Client: How does an antibody grip a site where charged side chains, which are costly to pull out of water, lie right beside hydrophobic ones? My target is a DUF2750 domain-containing protein from Alphaproteobacteria.

Target sequence: MSIAAAHYEIFYKEIAESGVVWTIRDDAGFPTSTNQSNEAAMPFWSSETRARLTIETVASYRDFTPHQLTLEVFRDRWLVGLEKDALRVGINWSGERATGFDVAPVDVRRRLASGS

Starting antibody Fv: VH: EVQLLESGGGLVQPGGSLRLSCAASGFTFSGYSMSWVRQAPGKGLEWVSSILFPRGNKYYADSVKGRFTISRDNSKNTLYLQMNSLRAEDTAVYYCAREGNPYLDPDDDRPVWGQGTTVTVSS VL: QAVLTQPASLSASPGASASLTCTLRSGINVGDYSIYWYQQKPGSPPQYLLRYISDSSKQQGSGVPSRFSGSKDASANAGILLISGLQSEDEADYYCMIEQSGRQVFGGGTKLTVL

Predicted structure:
């Protein structure tokens, strides 16, 4: 199993236990990144520690700060907004290049519903 | 107060061109996806085009793709619709709409529509 | 096959309730979509009423009375706009809308008559 696949699976376990999801922001808002297939994603982490490590490791994110969501707000509001805006969910990106799985918001919602 | 003011409608012959403008105020224009929706006389609402936050990617209804171009100028808080090769079936009231921004404030995350501008394509 | 289907007309009495349906075509599931509702009176632009995905994810339009509410009927694959305590001013056209991959799709609209 790849590191990205492990981070993807642990995301769901950790947010179910904690009831919170993390992203990062600056004064301009929340970051997105575009993959080689021209698909944009917004990143989310299953813990504050994971989000802070990414801020410290990825040069372009240095001036960002962690932003906490309740699982309910993430599931019921943000995932709907990401679908509307044609954005994918970046799951537990890691490393200096901020790599990881990007998935459709509807698949995240379905995964959350099956595990609740 | 959020406001959207469309302009640029008028009478044009088939095959002609027209550019619609939508002046926005009362919100941070660059942070929102924007769209055009039209309504032909006596008919329902038809989505025409959207330009999405944050990347500016553009989507078009099949009926207008290749003829219409959506754009925005964030420095002027203005949304545009360039309409080329106009046809009689393009006759409609054209509404400018701001889409919600779910990431900032849930209570202020409402769609807002303008009053519309009328385009008549007639020979 | 139309993505969203609304009945063309509906009549109801003042003080009663009206249930306006917005049925999604086969192949897509109402549970996956936020259902937007708009009201339009003659000579006026459409007005945003509300959107609904679930009881925990819904939003009322600014100044829209609480007698307007949204729901879903999963067995019918439909979004529902419920208007209770009907008033003559509720006589209007009502449109539903969903968003699909950056596109918007409107229903054909329902003309509500209050008699």

Consultant: It has to cover the nonpolar surface while giving buried polar groups new partners. Every structure and outcome here is computed, and none has been tested in the laboratory. H: and L: mark the antibody's heavy and light chains, unprefixed residues are the target's, and numbering runs sequentially along each chain.

Client: What does L:Asp32Ser do?

Consultant: L:Asp32, in CDR-L1, lies against Val106 and forms a salt bridge with Arg110. With serine, predicted affinity decreases. The complex cannot be placed reliably, so the new contacts are unknown, but an acid plausibly suits this arginine-bearing patch. The starting design remains the parent sequence.

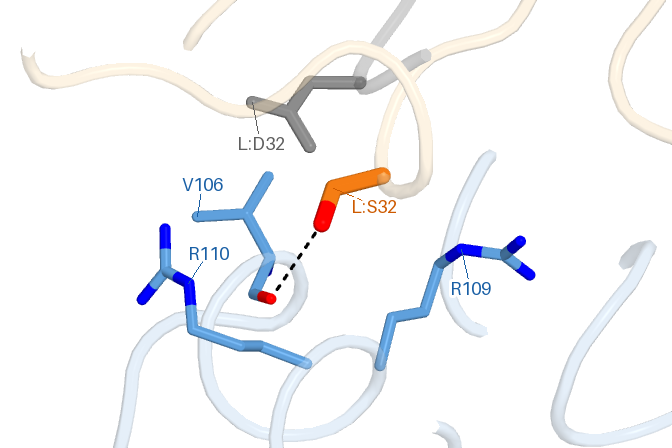
L:Asp32Ser near Val106, Arg109 and Arg110, with the old side chain gray, the new one orange and target residues blue. Each close-up shows one of several predicted models, with close polar atoms joined by dashes; the text follows the consensus of the predictions, so the two can differ.

Client: And H:Pro54Leu/L:Ser56Asn?

Consultant: H:Pro54, in CDR-H2, rests on Thr32, while L:Ser56, in CDR-L2, grazes Arg75 and Asp76. Predicted affinity increases greatly, and this design becomes the parent sequence. The antibody repositions, H:Leu54 meets Asp85, and H:Arg55 gains hydrogen bonds to the backbone of Asp85 and Ala86. L:Asn56 has no lasting contact. The new seating may explain the gain, but neither mutation can be credited separately.

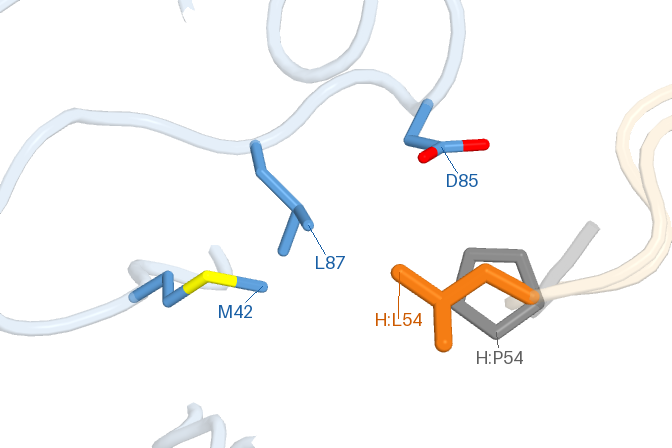
H:Pro54Leu near Met42, Asp85 and Leu87, with the old binder overlaid on the new pose.

Client: What about H:Tyr103Leu/L:Ser57His?

Consultant: H:Tyr103, in CDR-H3, nestles against Trp78, Gly81 and Leu82, hydrogen bonding to Asp85 and the backbone of Gly81 and Leu82. L:Ser57, in CDR-L2, touches Asp76. Predicted affinity decreases sharply, and no dependable pose emerges. Leucine's side chain cannot make tyrosine's hydrogen bonds, a likely cost, though the histidine may also matter.

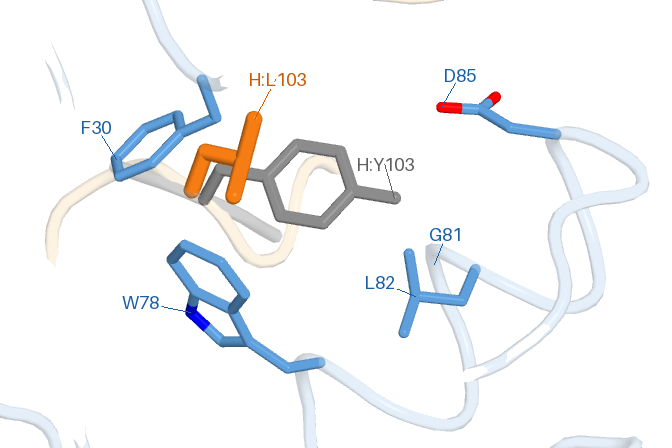
H:Tyr103Leu among Phe30, Trp78, Gly81, Leu82 and Asp85.

Client: How does H:Tyr103Phe/L:Ser101Asn fare?

Consultant: It replaces the same tyrosine, along with a CDR-L3 serine that brushes Glu83. There is a large decrease in predicted affinity. H:Phe103 still touches Trp78 and Gly81 but loses the hydrogen bonds, and L:Asn101 finds no stable partner. This suggests the hydroxyl matters, although the pair doesn't isolate it.

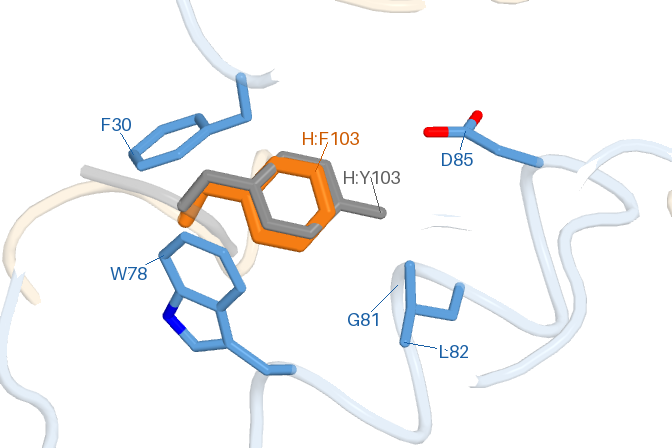
H:Tyr103Phe beside Trp78, Gly81, Leu82 and Asp85.

Client: What happens with H:Leu52His?

Consultant: H:Leu52, in CDR-H2, leans on Lys84 and Asp85. Predicted affinity decreases steeply. Histidine hydrogen bonds to the Lys84 backbone, but H:Tyr59 loses its own bond there, and H:Arg55 loses its bond to Asp85. The polar ring seems to disrupt more than it adds.

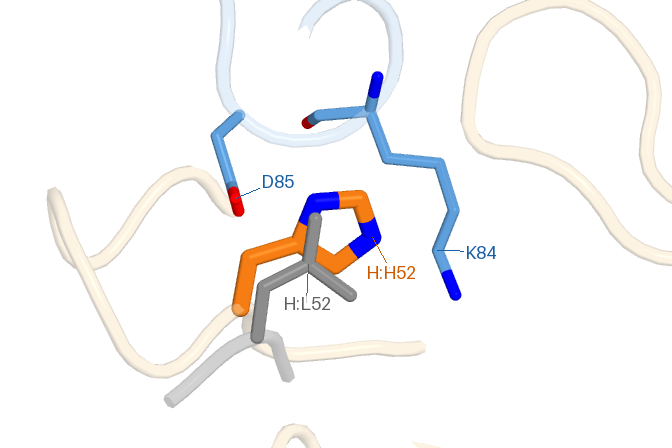
H:Leu52His beside Lys84 and Asp85.

Client: And H:Leu52Glu/H:Asn57Arg?

Consultant: Besides that leucine, this changes H:Asn57, a CDR-H2 residue hydrogen bonded to the Asp85 backbone. Predicted affinity decreases greatly. H:Glu52 brings a negative charge close to Asp85, and H:Arg57 only skims Ala86. Repulsion and the lost bond could both contribute.

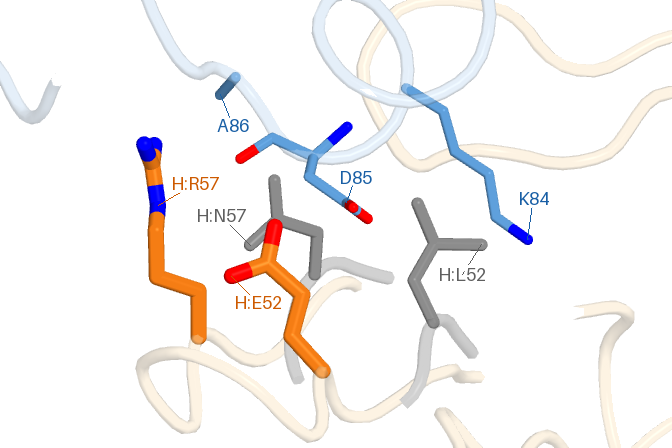
H:Leu52Glu/H:Asn57Arg near Lys84, Asp85 and Ala86.

Client: What about H:Leu52Ile?

Consultant: This moves the branch point of the side chain lying on Lys84 and Asp85. Predicted affinity is essentially unchanged, so the parent sequence keeps leucine. Isoleucine holds both contacts, probably because it is similarly sized and nonpolar, although hydrogen bonds from H:Asn57 to Asp85 and H:Asn101 to Arg77 disappear.

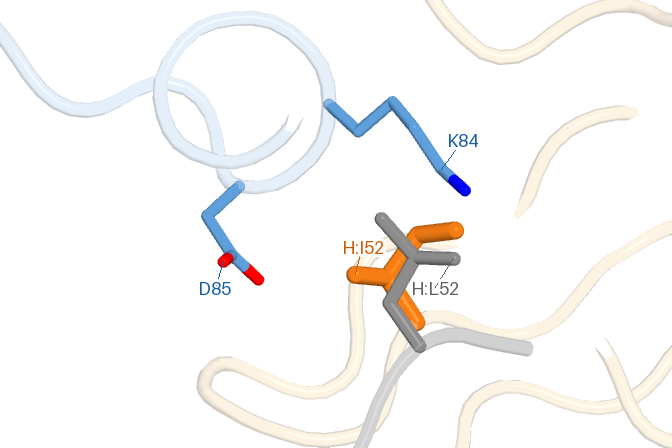
H:Leu52Ile beside Lys84 and Asp85.

Client: What comes of H:Leu54Met/H:Asn57Lys?

Consultant: Both original residues meet Asp85, the leucine by packing and the asparagine by bonding to its backbone. Predicted affinity decreases. H:Met54 reaches Leu87 as well as Asp85, but H:Lys57 makes no consistent contact, and H:Arg55 loses its bond to Asp85. The added packing may not repay the lost hydrogen bonds.

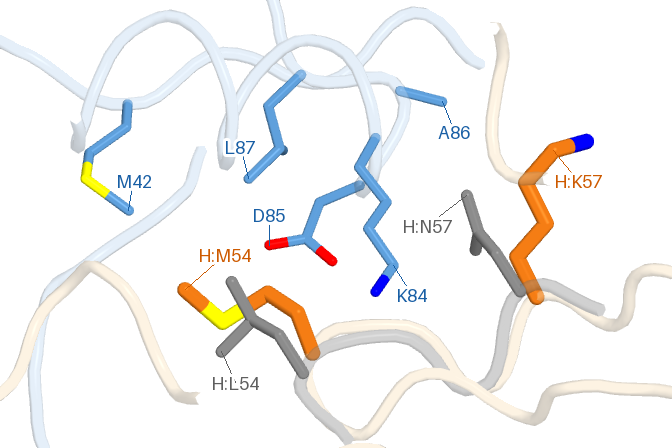
H:Leu54Met/H:Asn57Lys near Met42, Asp85, Ala86 and Leu87.

Client: And H:Gly100Ser?

Consultant: In the parent sequence, this CDR-H3 glycine has no persistent contact with the target. Predicted affinity increases, and the serine is carried forward. It lightly touches Arg77, while H:Tyr103 gains contact with Phe30. Serine is less flexible than glycine and may steady the loop, since its own contact explains little.

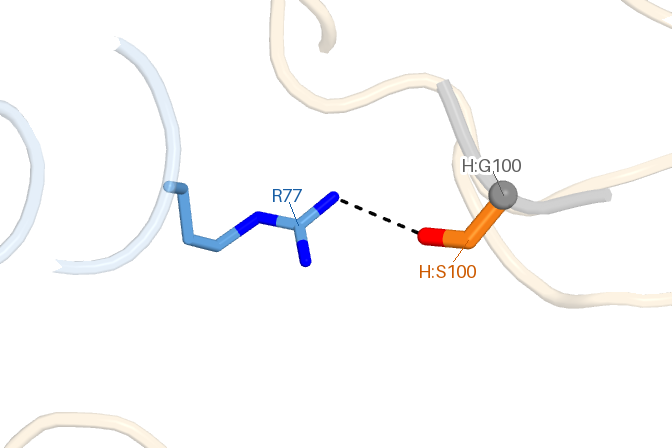
H:Gly100Ser near Arg77.

Client: What does H:Arg55Tyr do?

Consultant: H:Arg55, in CDR-H2, bonds to the backbone of Asp85 and Ala86 and lies along Leu87. The mutation decreases predicted affinity sharply. Tyrosine sits against Ala40 and Leu87 without those bonds, and the links from H:Tyr59 to Lys84 and H:Asn101 to Arg77 also go. A rigid, bulky ring here may unsettle the surrounding interface.

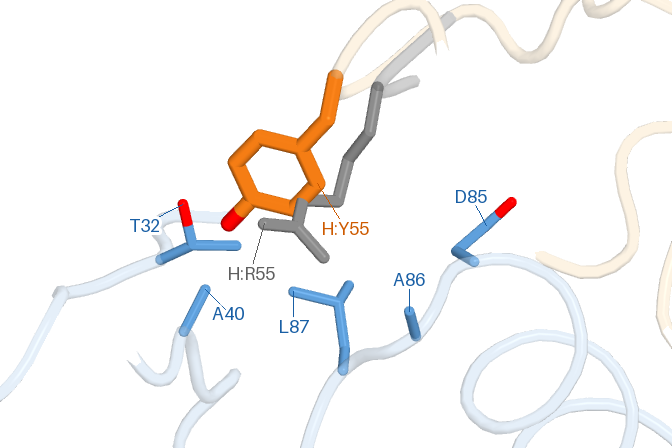
H:Arg55Tyr among Thr32, Ala40, Asp85, Ala86 and Leu87.

Client: How about H:Glu99Ala?

Consultant: H:Glu99, in CDR-H3, forms a salt bridge with Lys84. Predicted affinity decreases greatly. Alanine hardly reaches the lysine, the antibody shifts, and CDR-H2 loses contacts with Lys84 and Asp85. The charge pair probably helps anchor the whole arrangement.

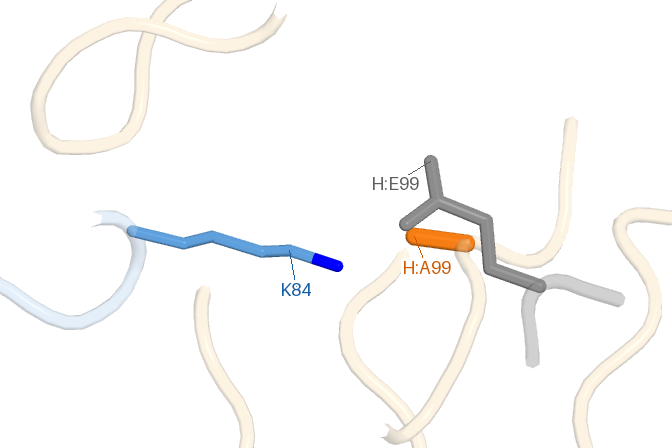
H:Glu99Ala beside Lys84.

Client: And H:Tyr103Trp?

Consultant: The tyrosine now touches Phe30, Trp78, Gly81 and Leu82, with its hydrogen bonds to Gly81, Leu82 and Asp85. Tryptophan brings a large decrease in predicted affinity. It fits against Met42, Trp78, Gly81 and Leu82 but makes none of those bonds. A bigger aromatic surface apparently cannot replace a well-placed hydroxyl.

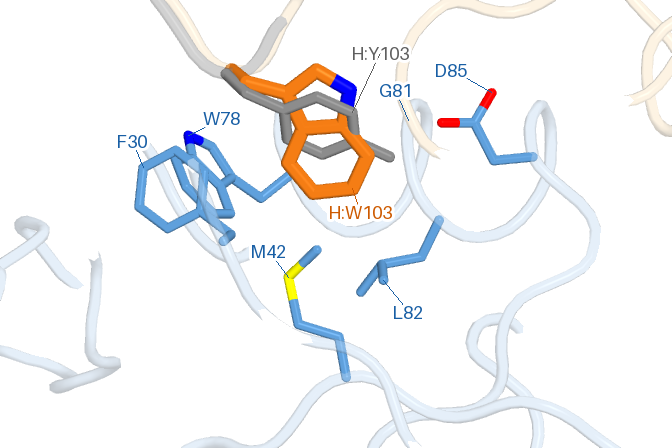
H:Tyr103Trp among Phe30, Met42, Trp78, Gly81, Leu82 and Asp85.

Client: What about H:Tyr59Trp/H:Tyr103Met?

Consultant: This replaces that tyrosine and also H:Tyr59, in CDR-H2, which hydrogen bonds to the Lys84 backbone. Predicted affinity decreases steeply. In a shifted pose, H:Trp59 rests on Ala86, and H:Met103 on Trp78, Gly81 and Leu82. Both positions now offer packing without hydrogen bonds, a likely cause, though their shares can't be separated.

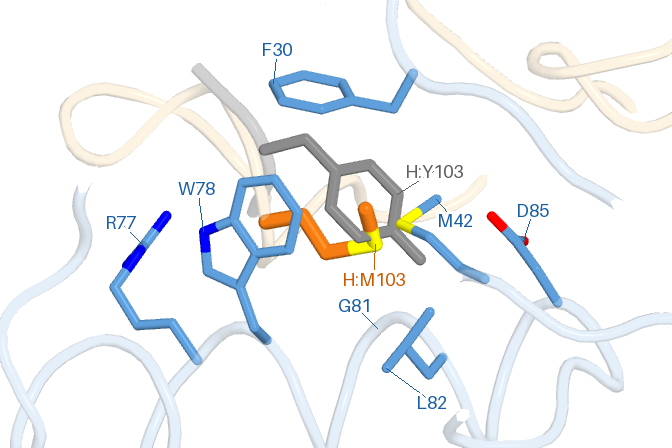
H:Tyr103Met near Phe30, Trp78, Gly81, Leu82 and Asp85.

Client: How does H:Ser100Tyr/L:Gly102Gln compare?

Consultant: H:Ser100 grazes Arg77, and L:Gly102, in CDR-L3, just reaches Lys84. Predicted affinity decreases. L:Gln102 bonds to the Glu83 backbone, but H:Tyr100 only brushes Arg77 and Lys84. Meanwhile H:Asn101 loses its bond to Arg77 and H:Tyr103 leaves Phe30, so the added bulk may distort CDR-H3.

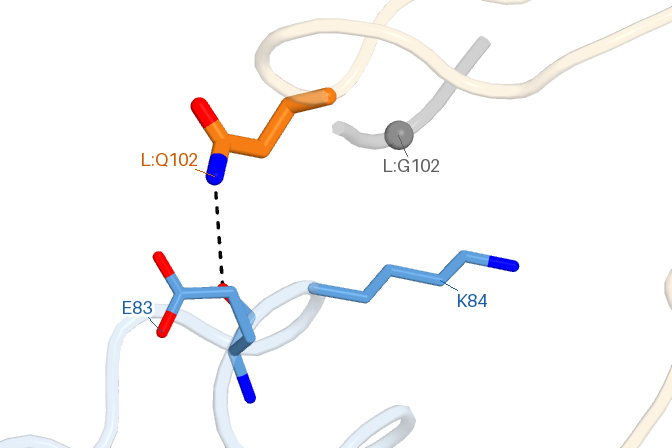
L:Gly102Gln beside Glu83 and Lys84.

Client: And H:Leu54Asp?

Consultant: H:Leu54 sits against Asp85. With aspartate, predicted affinity decreases greatly. The pose changes, H:Asp54 scarcely touches Thr32 and Leu87, and H:Arg55 loses its bonds to Asp85 and Ala86. An acid is probably unwelcome between acidic Asp85 and nonpolar Leu87.

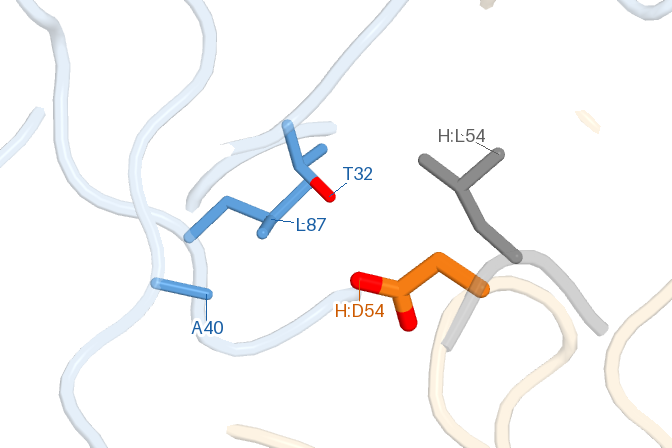
H:Leu54Asp near Thr32, Ala40 and Leu87, with the old binder overlaid on the new pose.

Client: What does H:Leu52Ile do with H:Ser100 present?

Consultant: The leucine still lies on Lys84 and Asp85. In this background predicted affinity decreases, and the parent sequence stays as it is. Isoleucine touches the same residues, so the contacts don't explain the difference.

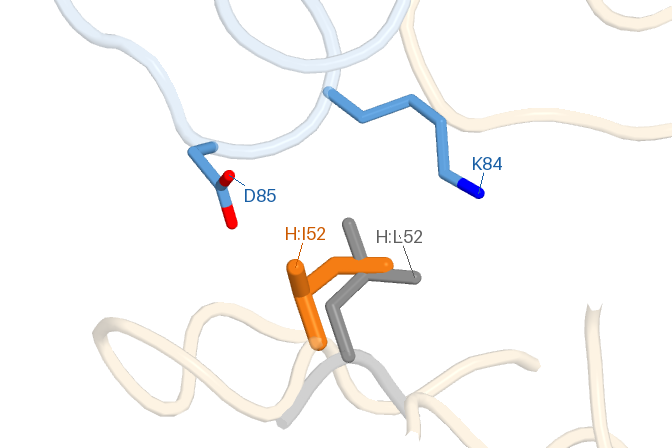
H:Leu52Ile next to Lys84 and Asp85.

Client: And H:Leu52Ile/H:Arg55Thr?

Consultant: This pairs that mutation with replacing the arginine that touches Leu87 and bonds to the backbone of Asp85 and Ala86. Predicted affinity increases, and both mutations are kept. The antibody resettles, with H:Ile52 on Asp85 and H:Thr55 skimming Thr32, Ala40 and Leu87. H:Tyr103 gains packing against Met42 and Asp85, and L:Asp32 against Val106, while H:Leu54 leaves Asp85 and H:Tyr59 loses its bond to Lys84. Since isoleucine alone is unfavorable in this background, the gain appears to need threonine, perhaps in combination with it. A small side chain may allow a seating that arginine and tyrosine do not.

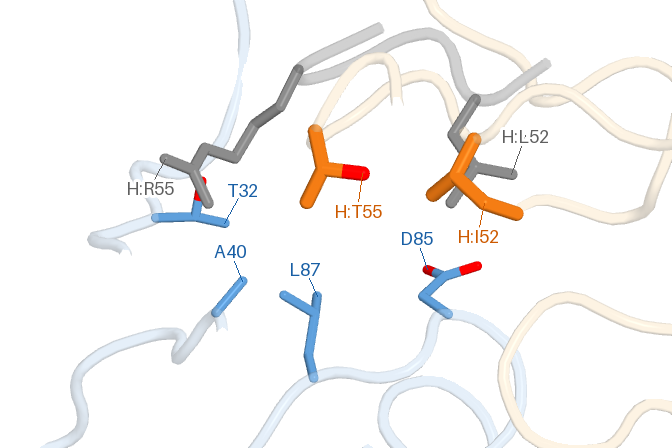
H:Leu52Ile/H:Arg55Thr near Thr32, Ala40, Asp85 and Leu87, with the old binder overlaid on the new pose.

Client: Which design ranks highest overall?

Consultant: The one carrying H:Leu52Ile/H:Pro54Leu/H:Arg55Thr/H:Gly100Ser/L:Ser56Asn. Its predicted affinity is far above the starting design's, and its interface is modelled with confidence.

Its sequence is: VH: EVQLLESGGGLVQPGGSLRLSCAASGFTFSGYSMSWVRQAPGKGLEWVSSIIFLTGNKYYADSVKGRFTISRDNSKNTLYLQMNSLRAEDTAVYYCARESNPYLDPDDDRPVWGQGTTVTVSS VL: QAVLTQPASLSASPGASASLTCTLRSGINVGDYSIYWYQQKPGSPPQYLLRYISDNSKQQGSGVPSRFSGSKDASANAGILLISGLQSEDEADYYCMIEQSGRQVFGGGTKLTVL

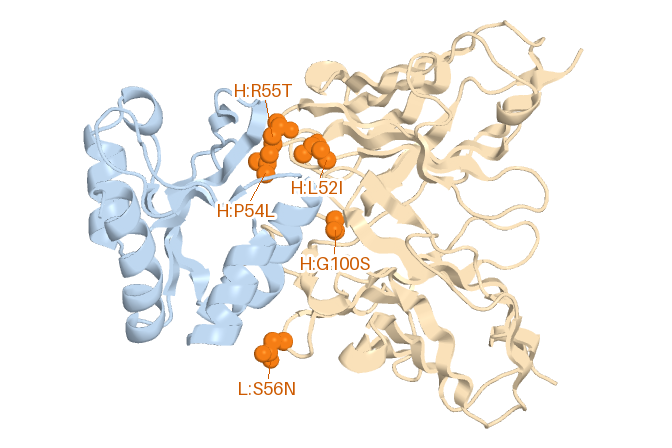
The whole final complex, with the target pale blue, the binder pale orange and side chains that differ from the start as orange spheres.

Client: So what does this target want from a binder?

Consultant: The predictions favor a CDR-H3 that matches both the charges and the nonpolar surface of the helical stretch from Arg77 to Asp85. At H:103 that means tyrosine, with its ring among Phe30, Met42, Trp78 and Leu82, and hydrogen bonds to Asp85 and the Gly81 backbone. Every design replacing it has far lower predicted affinity.

They also favor acids facing the target's bases: H:Glu99 at Lys84, and L:Asp32 at Arg109 or Arg110. H:Asp109 pairs with Arg77 and L:Glu99 with Lys84 too, though no mutation tests them.

Around this core, the preference is for aliphatic residues at H:52 and H:54, serine at H:100, and a small threonine at H:55 when isoleucine occupies H:52. The predictions argue against acids near Asp85, histidine at H:52 and a bulky ring at H:55. Less certainly, because the mutations come in pairs, they disfavor long basic residues at H:57 and extra bulk at H:100 or L:102.